# Fitting a helical minibinder to ZipA

The bacterial cell division protein ZipA offers this binder a largely hydrophobic face of beta strands, bordered by loops and a segment near its N-terminus. The 94-residue minibinder lays its second helix across that face, with support from its first and third. Every structure and outcome here is computed, and no binding has been measured.

Target sequence: MAQEFKAPDMIVTVRLTGRGSATFGGESLLLALQAEGLRHGQFGIFHRHDSADEAQVLFSVASLAEPGSFDLSSMSAMRFPGVSIFLTIPGPRDALTAFDAMLSTAHALATSLDGELLDEHGSRLSIQRERFLREEVIQLRHRRPAS

Starting binder: MSEKRREKIAKIVNEAVLEFGKKFGIEDEEELQFIYALQLVTLLMWLAPTADKLSDEEFEEKVKRILIRFYAENFGIDPDELEKVFDRIMKRLQ

Predicted starting complex, target first:
């Protein structure tokens, strides 16, 4: 079969979970996401749009609970083990600005919800890991001009 | 979850995006890449905690069930049609 689809160059993912076995109340999670400017939209997940260009999504938030989407009609009454916060490259026109916004939002959510951030492997998200990911984003920008 | 299983998920998701991108005339490569990323991220999250307890057959069946649900809910595709598509994909990747 001929391959016409190219997987994204990079998927940047962090997870936000409760400490230990704690979960987030759905109302608290919804309010925290909204306070960080995220809106519920395509695929039933939350997206952060560029304030200067609403068509552009900077990053997205999916539930760690199956099916990964959020049902707003029931969300406030549910509890959540956590969320995955992610972006793709290519995707946002300014990937580095989007990356920095995503990490800033991840830290703000962790603070407001008293959670912890994990990397894509489930290990605690260290400052060293953040710097490594940021450097990878920088290198992808320089090696892969838009075409 | 093992690297082998992570690679298997990525291959299945890649094939699914190709099949349904073509079928629905999705021309925007970045939209296809987002769908790929969403499916990969969610599958890895949900399956990693329980993967050790699953046989290869149970693991593949769970991947199939999750992806069928995604396409049925988001694209309105008949689950019976999806079953046939994913059976073909799984056979192709054996």
């Amino acid at each position: 079969m001929a391959q016409e689809f190219k997987a994204p160059d990079m998927i940047v993912t962090v997870r936000l979970t409760g400490r230990g076995s704690a979960t987030f109340g759905g109302e608290s999670l919804l309010l925290a996401l909204q306070a960080e400017g995220l809106r519920h939209g395509q695929f039933g997940i939350f997206h952060r749009h560029d304030s200067a260009d609403e068509a552009q999504v900077l990053f997205s938030v999916a539930s760690l609970a199956e099916p990964g989407s959020f049902d707003l009609s029931s969300m406030s009454a549910m509890r959540f083990p956590g969320v995955s916060i992610f972006l793709t490259i290519p995707g946002p026109r300014d990937a580095l600005t989007a990356f920095d916004a995503m990490l800033s939002t991840a830290h703000a959510l962790a603070t407001s919800l008293d959670g912890e951030l994990l990397d894509e492997h489930g290990s605690r998200l260290s400052i060293q890991r953040e710097r490594f990911l940021r450097e990878e984003v920088i290198q992808l920008r320089h090696r892969r001009p838009a075409s | 979850m093992s690297e082998k299983r992570r690679e298997k998920i990525a291959k299945i998701v890649n094939e699914a995006v190709l099949e349904f991108g073509k079928k629905f005339g999705i021309e925007d490569e970045e939209e296809l890449q987002f769908i790929y990323a969403l499916q990969l991220v969610t599958l890895l999250m949900w399956l990693a905690p329980t993967a050790d307890k699953l046989s290869d057959e149970e693991f593949e069946e769970k991947v199939k069930r999750i992806l069928i649900r995604f396409y049925a809910e988001n694209f309105g595709i008949d689950p019976d049609e999806l079953e046939k598509v994913f059976d073909r994909i799984m056979k192709r990747l054996q």

Substitutions are always in the binder, and each design is made from, and compared with, the best design so far.

## Along helix 2

How would L44Y/W46F change the binder's predicted engagement with the target? L44 has no steady contact, while W46 hydrogen-bonds to the backbone of target L64 and lies against the loop from A65 to G68.

Prediction: It strengthens engagement, and both substitutions carry forward. F46 gives up the hydrogen bond but packs along target L64 to P67, Y44 grazes target R15, and binder R6 gains a salt bridge to target E120. The smaller ring may suit the loop better, though neither substitution is tested alone.

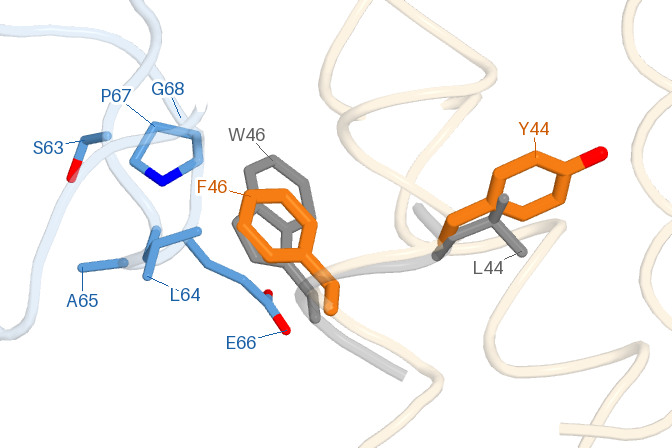
L44Y/W46F beside target residues S63 to G68, with old side chains in gray, new ones in orange and the target's residues in blue. Only one of the repeated predictions is pictured each time, with dashes for its possible hydrogen bonds; some don't hold up in repeat predictions, and the text doesn't count them.

Weaker or stronger in the model: the binder with E29Y/A37W? E29 only brushes target K6, and A37 rests on target I11.

Prediction: Much weaker. W37 leaves I11 for the target's K6 backbone, A7, P8, T88 and P90, while Y29 reaches target E4 and F5. The binder shifts, suggesting that tryptophan is too bulky for the space alanine occupied.

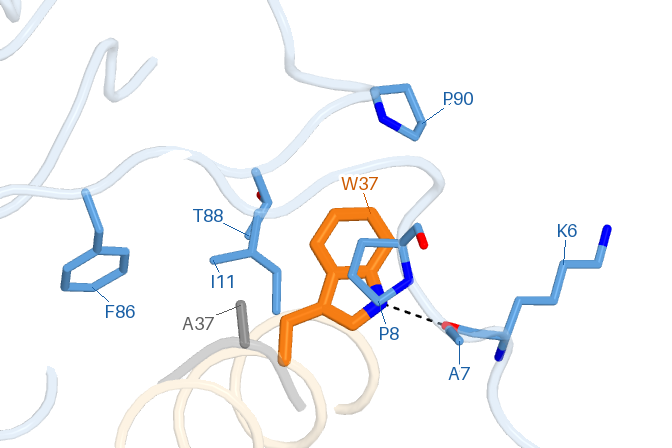
A37W among target K6, A7, P8, I11, T88 and P90.

What's the computed verdict on F34Y/E73A? F34 nestles among target F43, H47, S60 and F86, whereas E73 just skims target P67.

Prediction: Unfavourable, with far weaker binding. Y34 hydrogen-bonds to target H47 and meets Q42, but loses the packing on F43 and F86 as the binder moves. A73 remains peripheral. The added hydroxyl probably fits poorly in this aromatic patch.

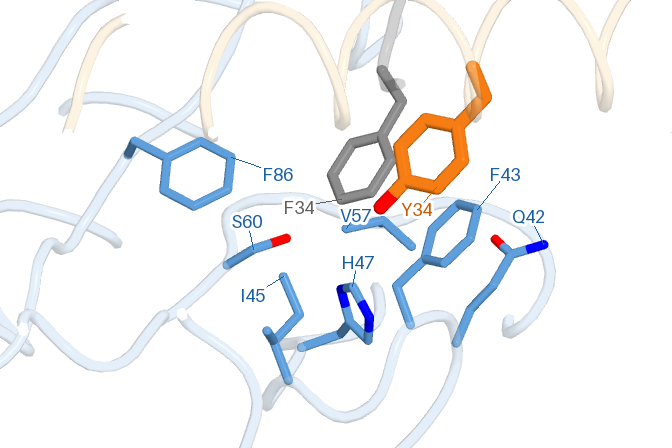
F34Y with target Q42, F43, H47, S60 and F86.

In the computational model, does E30Y/A37P tighten or loosen the complex? E30 makes glancing contact with target Q56, and A37 sits on target I11.

Prediction: Neither; the complex is about as tight, and the pair is set aside. P37 keeps target I11 and adds T88, Y30 hydrogen-bonds to the backbone of target A55, and binder Q33 loses its hold on target K6 and A7. Proline is awkward in a helix, but may be compact enough for this spot.

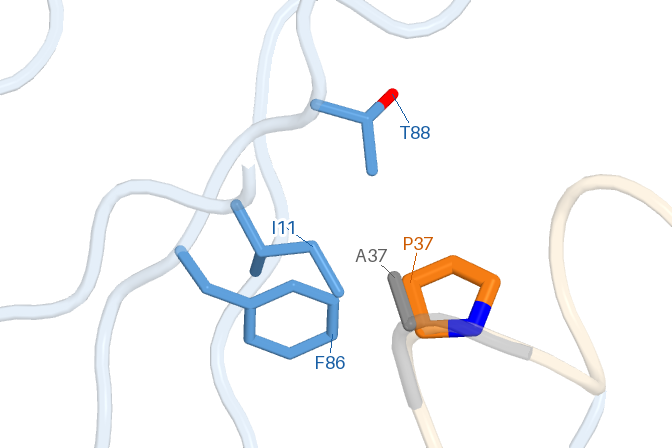
A37P beside target I11, F86 and T88.

Which direction does the predicted affinity move with E31P/F46Y? E31 lightly touches target Q42, and F46 lines the target loop from L64 to P67.

Prediction: Downward. Y46 keeps that packing and adds hydrogen bonds to the loop's backbone, while P31 has no steady contact and binder R6 loses its salt bridge. The new bonds may not repay the cost of stripping water from a hydroxyl, or the proline may disturb helix 2.

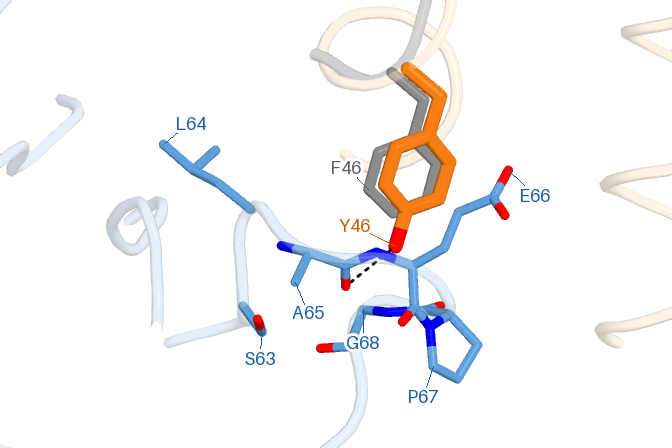
F46Y against the target's S63 to G68 stretch.

## Around the target's I11, R15 and S84

How would R6W/M45E change the modelled engagement? R6 forms the salt bridge with target E120, and M45 packs against target L64 and S84.

Prediction: It leaves engagement roughly unchanged, so neither is kept. W6 makes no steady contact. E45 stays on target L64, hydrogen-bonds to S84 and forms a salt bridge with R15. One ion pair may offset the other, or both may count for little near solvent.

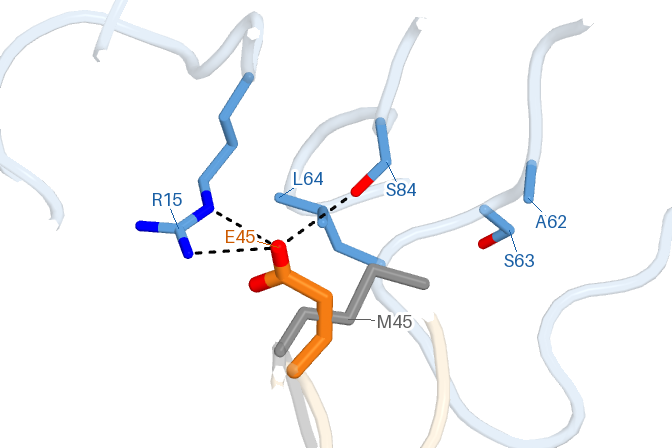
M45E with target R15, L64 and S84.

Weaker or stronger, as computed: the binder with L40E/T42L? L40 leans on target I11, and T42 has no lasting contact.

Prediction: Stronger, making this the best design so far. E40 still packs on target I11, and L42 grazes P67 and G68. Binder M45 now also reaches target S63, and F46 reaches G68, although the R6 salt bridge disappears. Leucine favors helices more than threonine does and may help seat its neighbors, but the credit belongs to the pair.

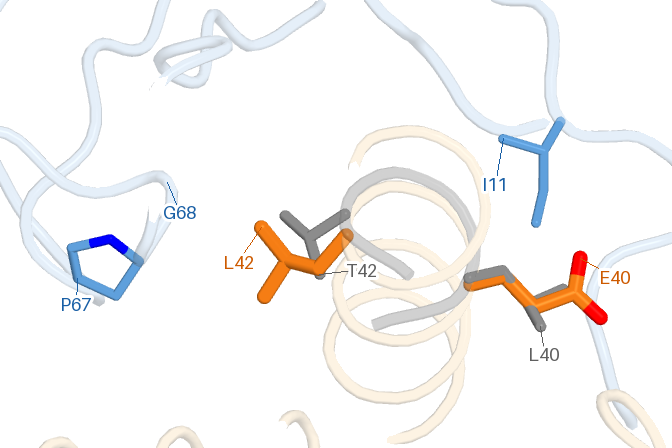
L40E/T42L with target I11, P67 and G68.

What's the model's verdict on A37L/Y44F? A37 contacts target I11, while Y44 only skirts target R15.

Prediction: Unfavourable, with much weaker binding. L37 trades I11 for target P8 and T88, and F44 meets target T13 and E120. The binder shifts, pulling its Q33 off target A7 and P8. The resemblance to A37W suggests crowding at position 37.

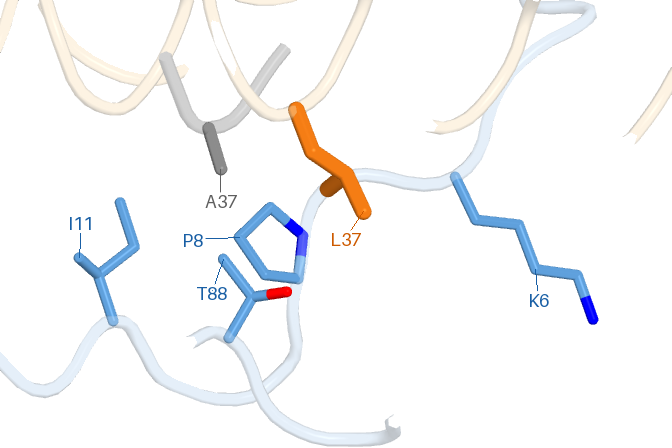
A37L among target K6, P8, I11 and T88.

In the computational model, does N14F/M45Q tighten or loosen the complex? N14 lies against target F5, and M45 against target S63, L64 and S84.

Prediction: Neither to any clear degree, and the pair is dropped. F14 keeps the F5 contact. Q45 stays on target L64 and hydrogen-bonds to S84 and the S63 backbone, while binder F46 loses target L64 and G68. With serines nearby, polar bonds plausibly stand in for methionine's packing.

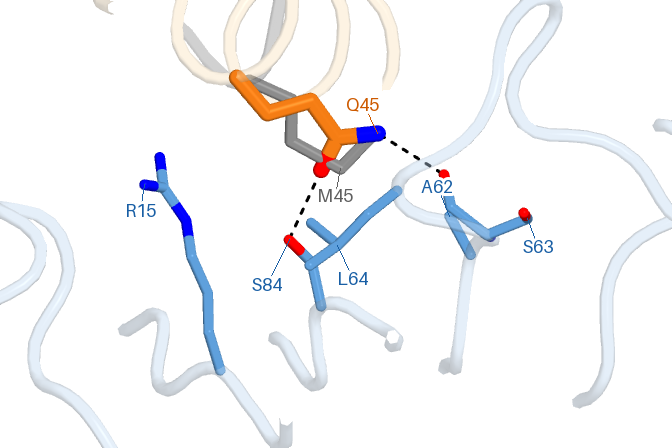
M45Q near target S63, L64 and S84.

## The aromatic patch and the N-terminal segment

Which direction does the computed affinity move with G21Y/F34T? G21 has no steady contact, and F34 fills the space among target F43, H47, S60 and F86.

Prediction: Downward. Y21 reaches target A2, but T34 has no lasting contact at all. Threonine is probably too short and polar to cover the aromatic patch, and a new contact at the target's tip seems a poor exchange.

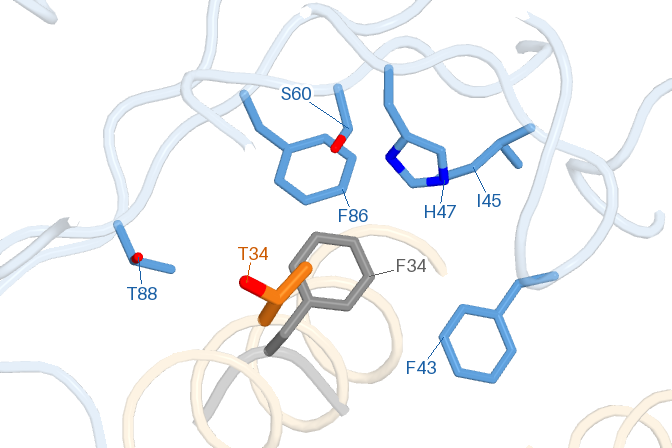
F34T with target F43, H47, S60 and F86.

How would Y36H/V41P change the predicted engagement? Y36 spans target F5, A7, P8 and I11, and V41 sits on target F86.

Prediction: It greatly weakens engagement. H36 keeps only F5 and A7, and binder Q33 lets go of target A7 and P8. P41 touches target I11 and F86, but a mid-helix proline removes a backbone hydrogen bond. Distortion of the helix, the smaller ring at 36, or both could be responsible.

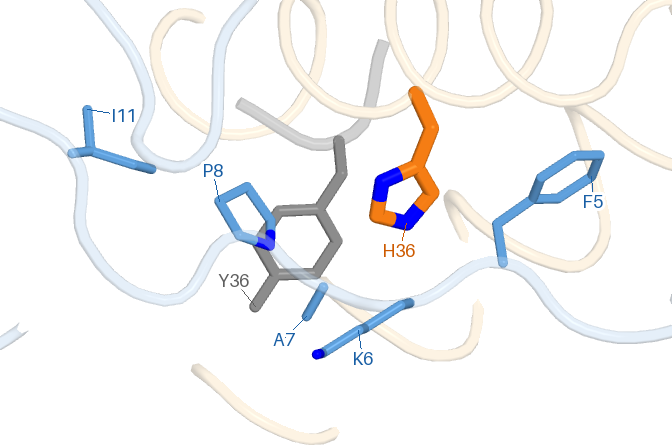
Y36H beside target F5, A7, P8 and I11.

Weaker or stronger in the prediction: the binder with F34L/Y44H? F34 touches target F43, H47, S60 and F86, and Y44 brushes target R15.

Prediction: Neither; it is about level and is not adopted. L34 gives up H47 and S60 but keeps both target phenylalanines, and H44 still brushes R15. Tyrosine and threonine at 34 each lost F43 and F86, so nonpolar cover for those rings appears to matter more than being aromatic.

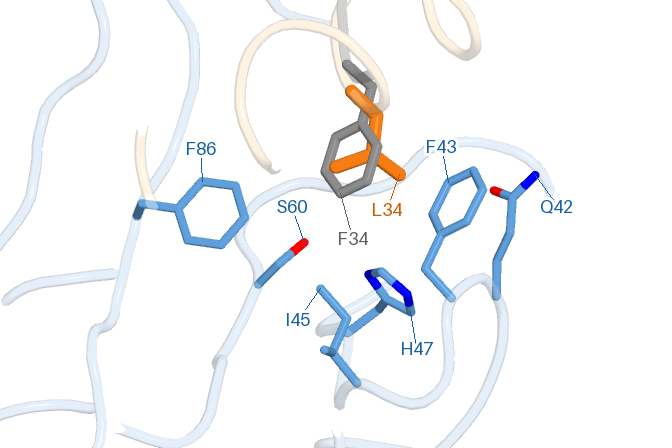
F34L with target F43, H47, S60 and F86.

What's the computed verdict on N14F/M90I? N14 packs against target F5, while M90, in helix 4, has no steady target contact.

Prediction: Neutral. Binding is essentially unchanged, and neither is retained. F14 again meets target F5, and I90 stays out of the interface. Binder V17, L18, L32, Q33 and Y36 already surround F5, perhaps leaving little for another ring to add.

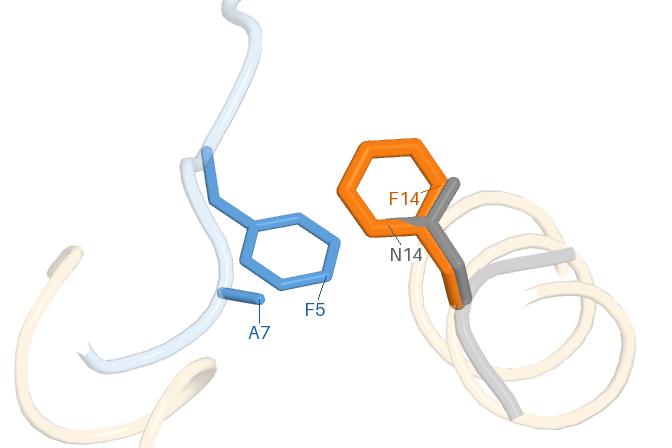
N14F next to target F5 and A7.

## The P67 loop and the rim

In the computational model, does Y44F/E73T tighten or loosen the complex? Y44 grazes target R15, and E73 grazes target P67 and S69.

Prediction: Neither; the modelled complex holds about as well, and the pair is left behind. F44 still skims R15, while T73 has no steady contact. Both positions seem tolerant, which points toward A37L and F34Y as the likelier culprits in the earlier A37L/Y44F and F34Y/E73A designs.

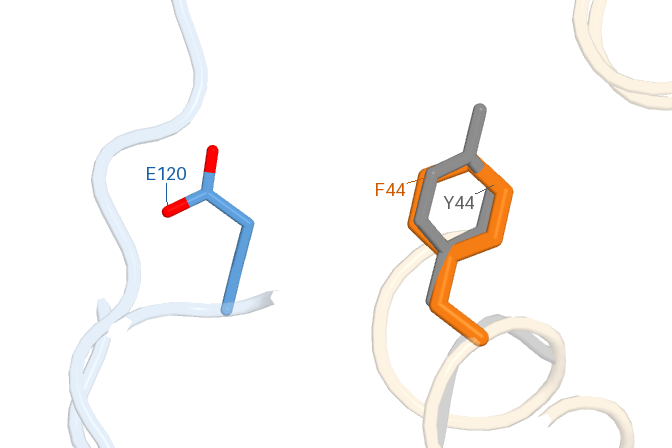
Y44F with target E120.

Which direction does the predicted affinity move with E40L/M45Q? E40 rests on target I11, and M45 on target S63, L64 and S84.

Prediction: Nowhere much; it stays put, as does the best design so far. L40 packs on I11, and Q45 repeats its hydrogen bonds to target S63 and S84. Restoring leucine at no apparent cost hints that T42L mattered more in the L40E/T42L gain, though M45Q clouds the comparison.

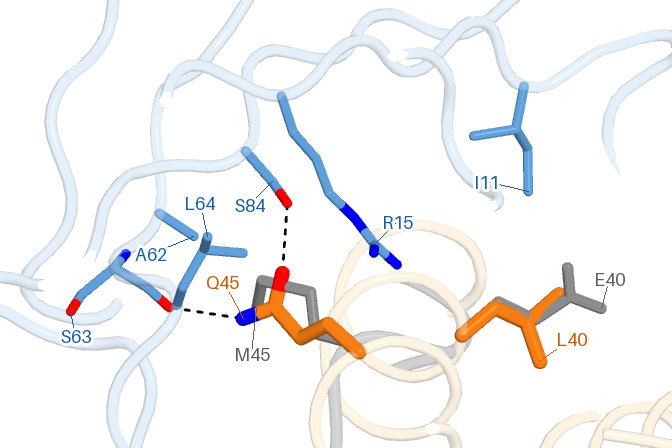
E40L/M45Q with target I11, S63, L64 and S84.

How would L42W/F46W change the modelled engagement? L42 brushes target P67 and G68, and F46 follows the loop from L64 to G68.

Prediction: It weakens engagement sharply. W42 packs on target P67, but W46 loses L64 and A65. Binder M45 also loses target S63 and S84, and binder L38 loses target I45. Two tryptophans a helical turn apart probably crowd the loop and lift their neighbors away.

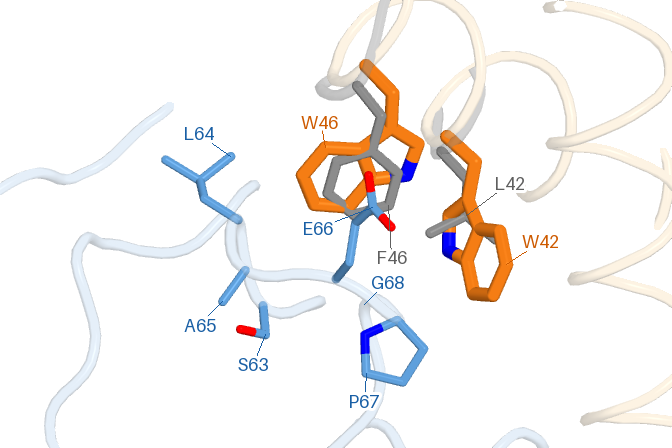
L42W/F46W against target residues S63 to G68.

Weaker or stronger, as modelled: the binder with R6N/N14H? R6 now only grazes target H121, and N14 lies on target F5.

Prediction: Neither, and the pair is not kept. N6 has no steady contact, while H14 packs on target F5 and hydrogen-bonds to its backbone. That bond may gain little over one with water.

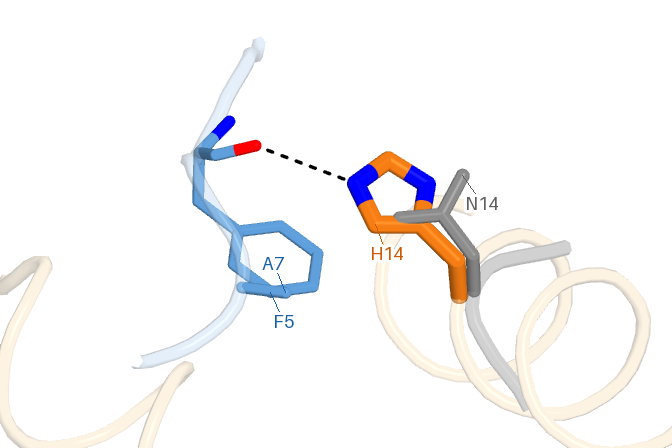
N14H beside target F5 and A7.

## The whole interface

The best design overall carries L40E/T42L/L44Y/W46F. It is predicted to bind far better than the start, with a confidently modelled interface.

Final binder: MSEKRREKIAKIVNEAVLEFGKKFGIEDEEELQFIYALQEVLLYMFLAPTADKLSDEEFEEKVKRILIRFYAENFGIDPDELEKVFDRIMKRLQ

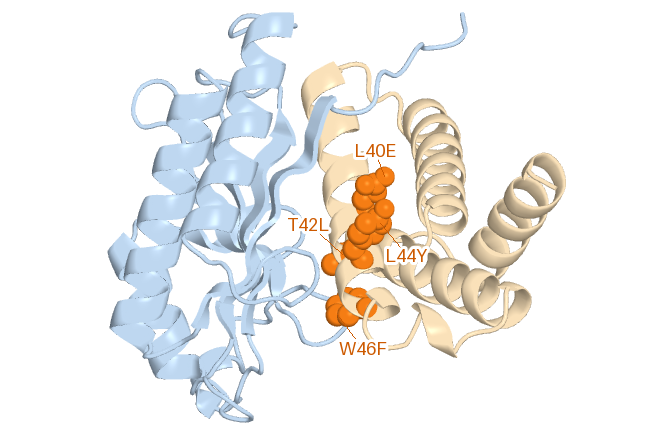
The final complex, with the target in pale blue, the binder in pale orange and side chains that differ from the start as orange spheres.

The predictions favor an unbroken helix 2 with closely fitted, mostly nonpolar side chains. Binder position 34 wants phenylalanine or leucine over target F43 and F86, flanked by binder I35, L38, V41, F70 and F75. Position 37 wants a compact residue over target I11, and Q33 and Y36 are best left holding the target's N-terminal segment. At the P67 loop, the favored combination is phenylalanine at 46 with leucine at 42. Binder positions 6, 14, 40, 44 and 45 accept varied chemistry.

The models argue against bulk at 37, tyrosine or threonine at 34, and paired tryptophans at 42 and 46. Prolines at 31 and 41, histidine at 36 and tyrosine at 46 are also suspect, though none was tested alone. Extra hydrogen bonds and salt bridges bring no dependable predicted gain, so preserving the close packing comes first.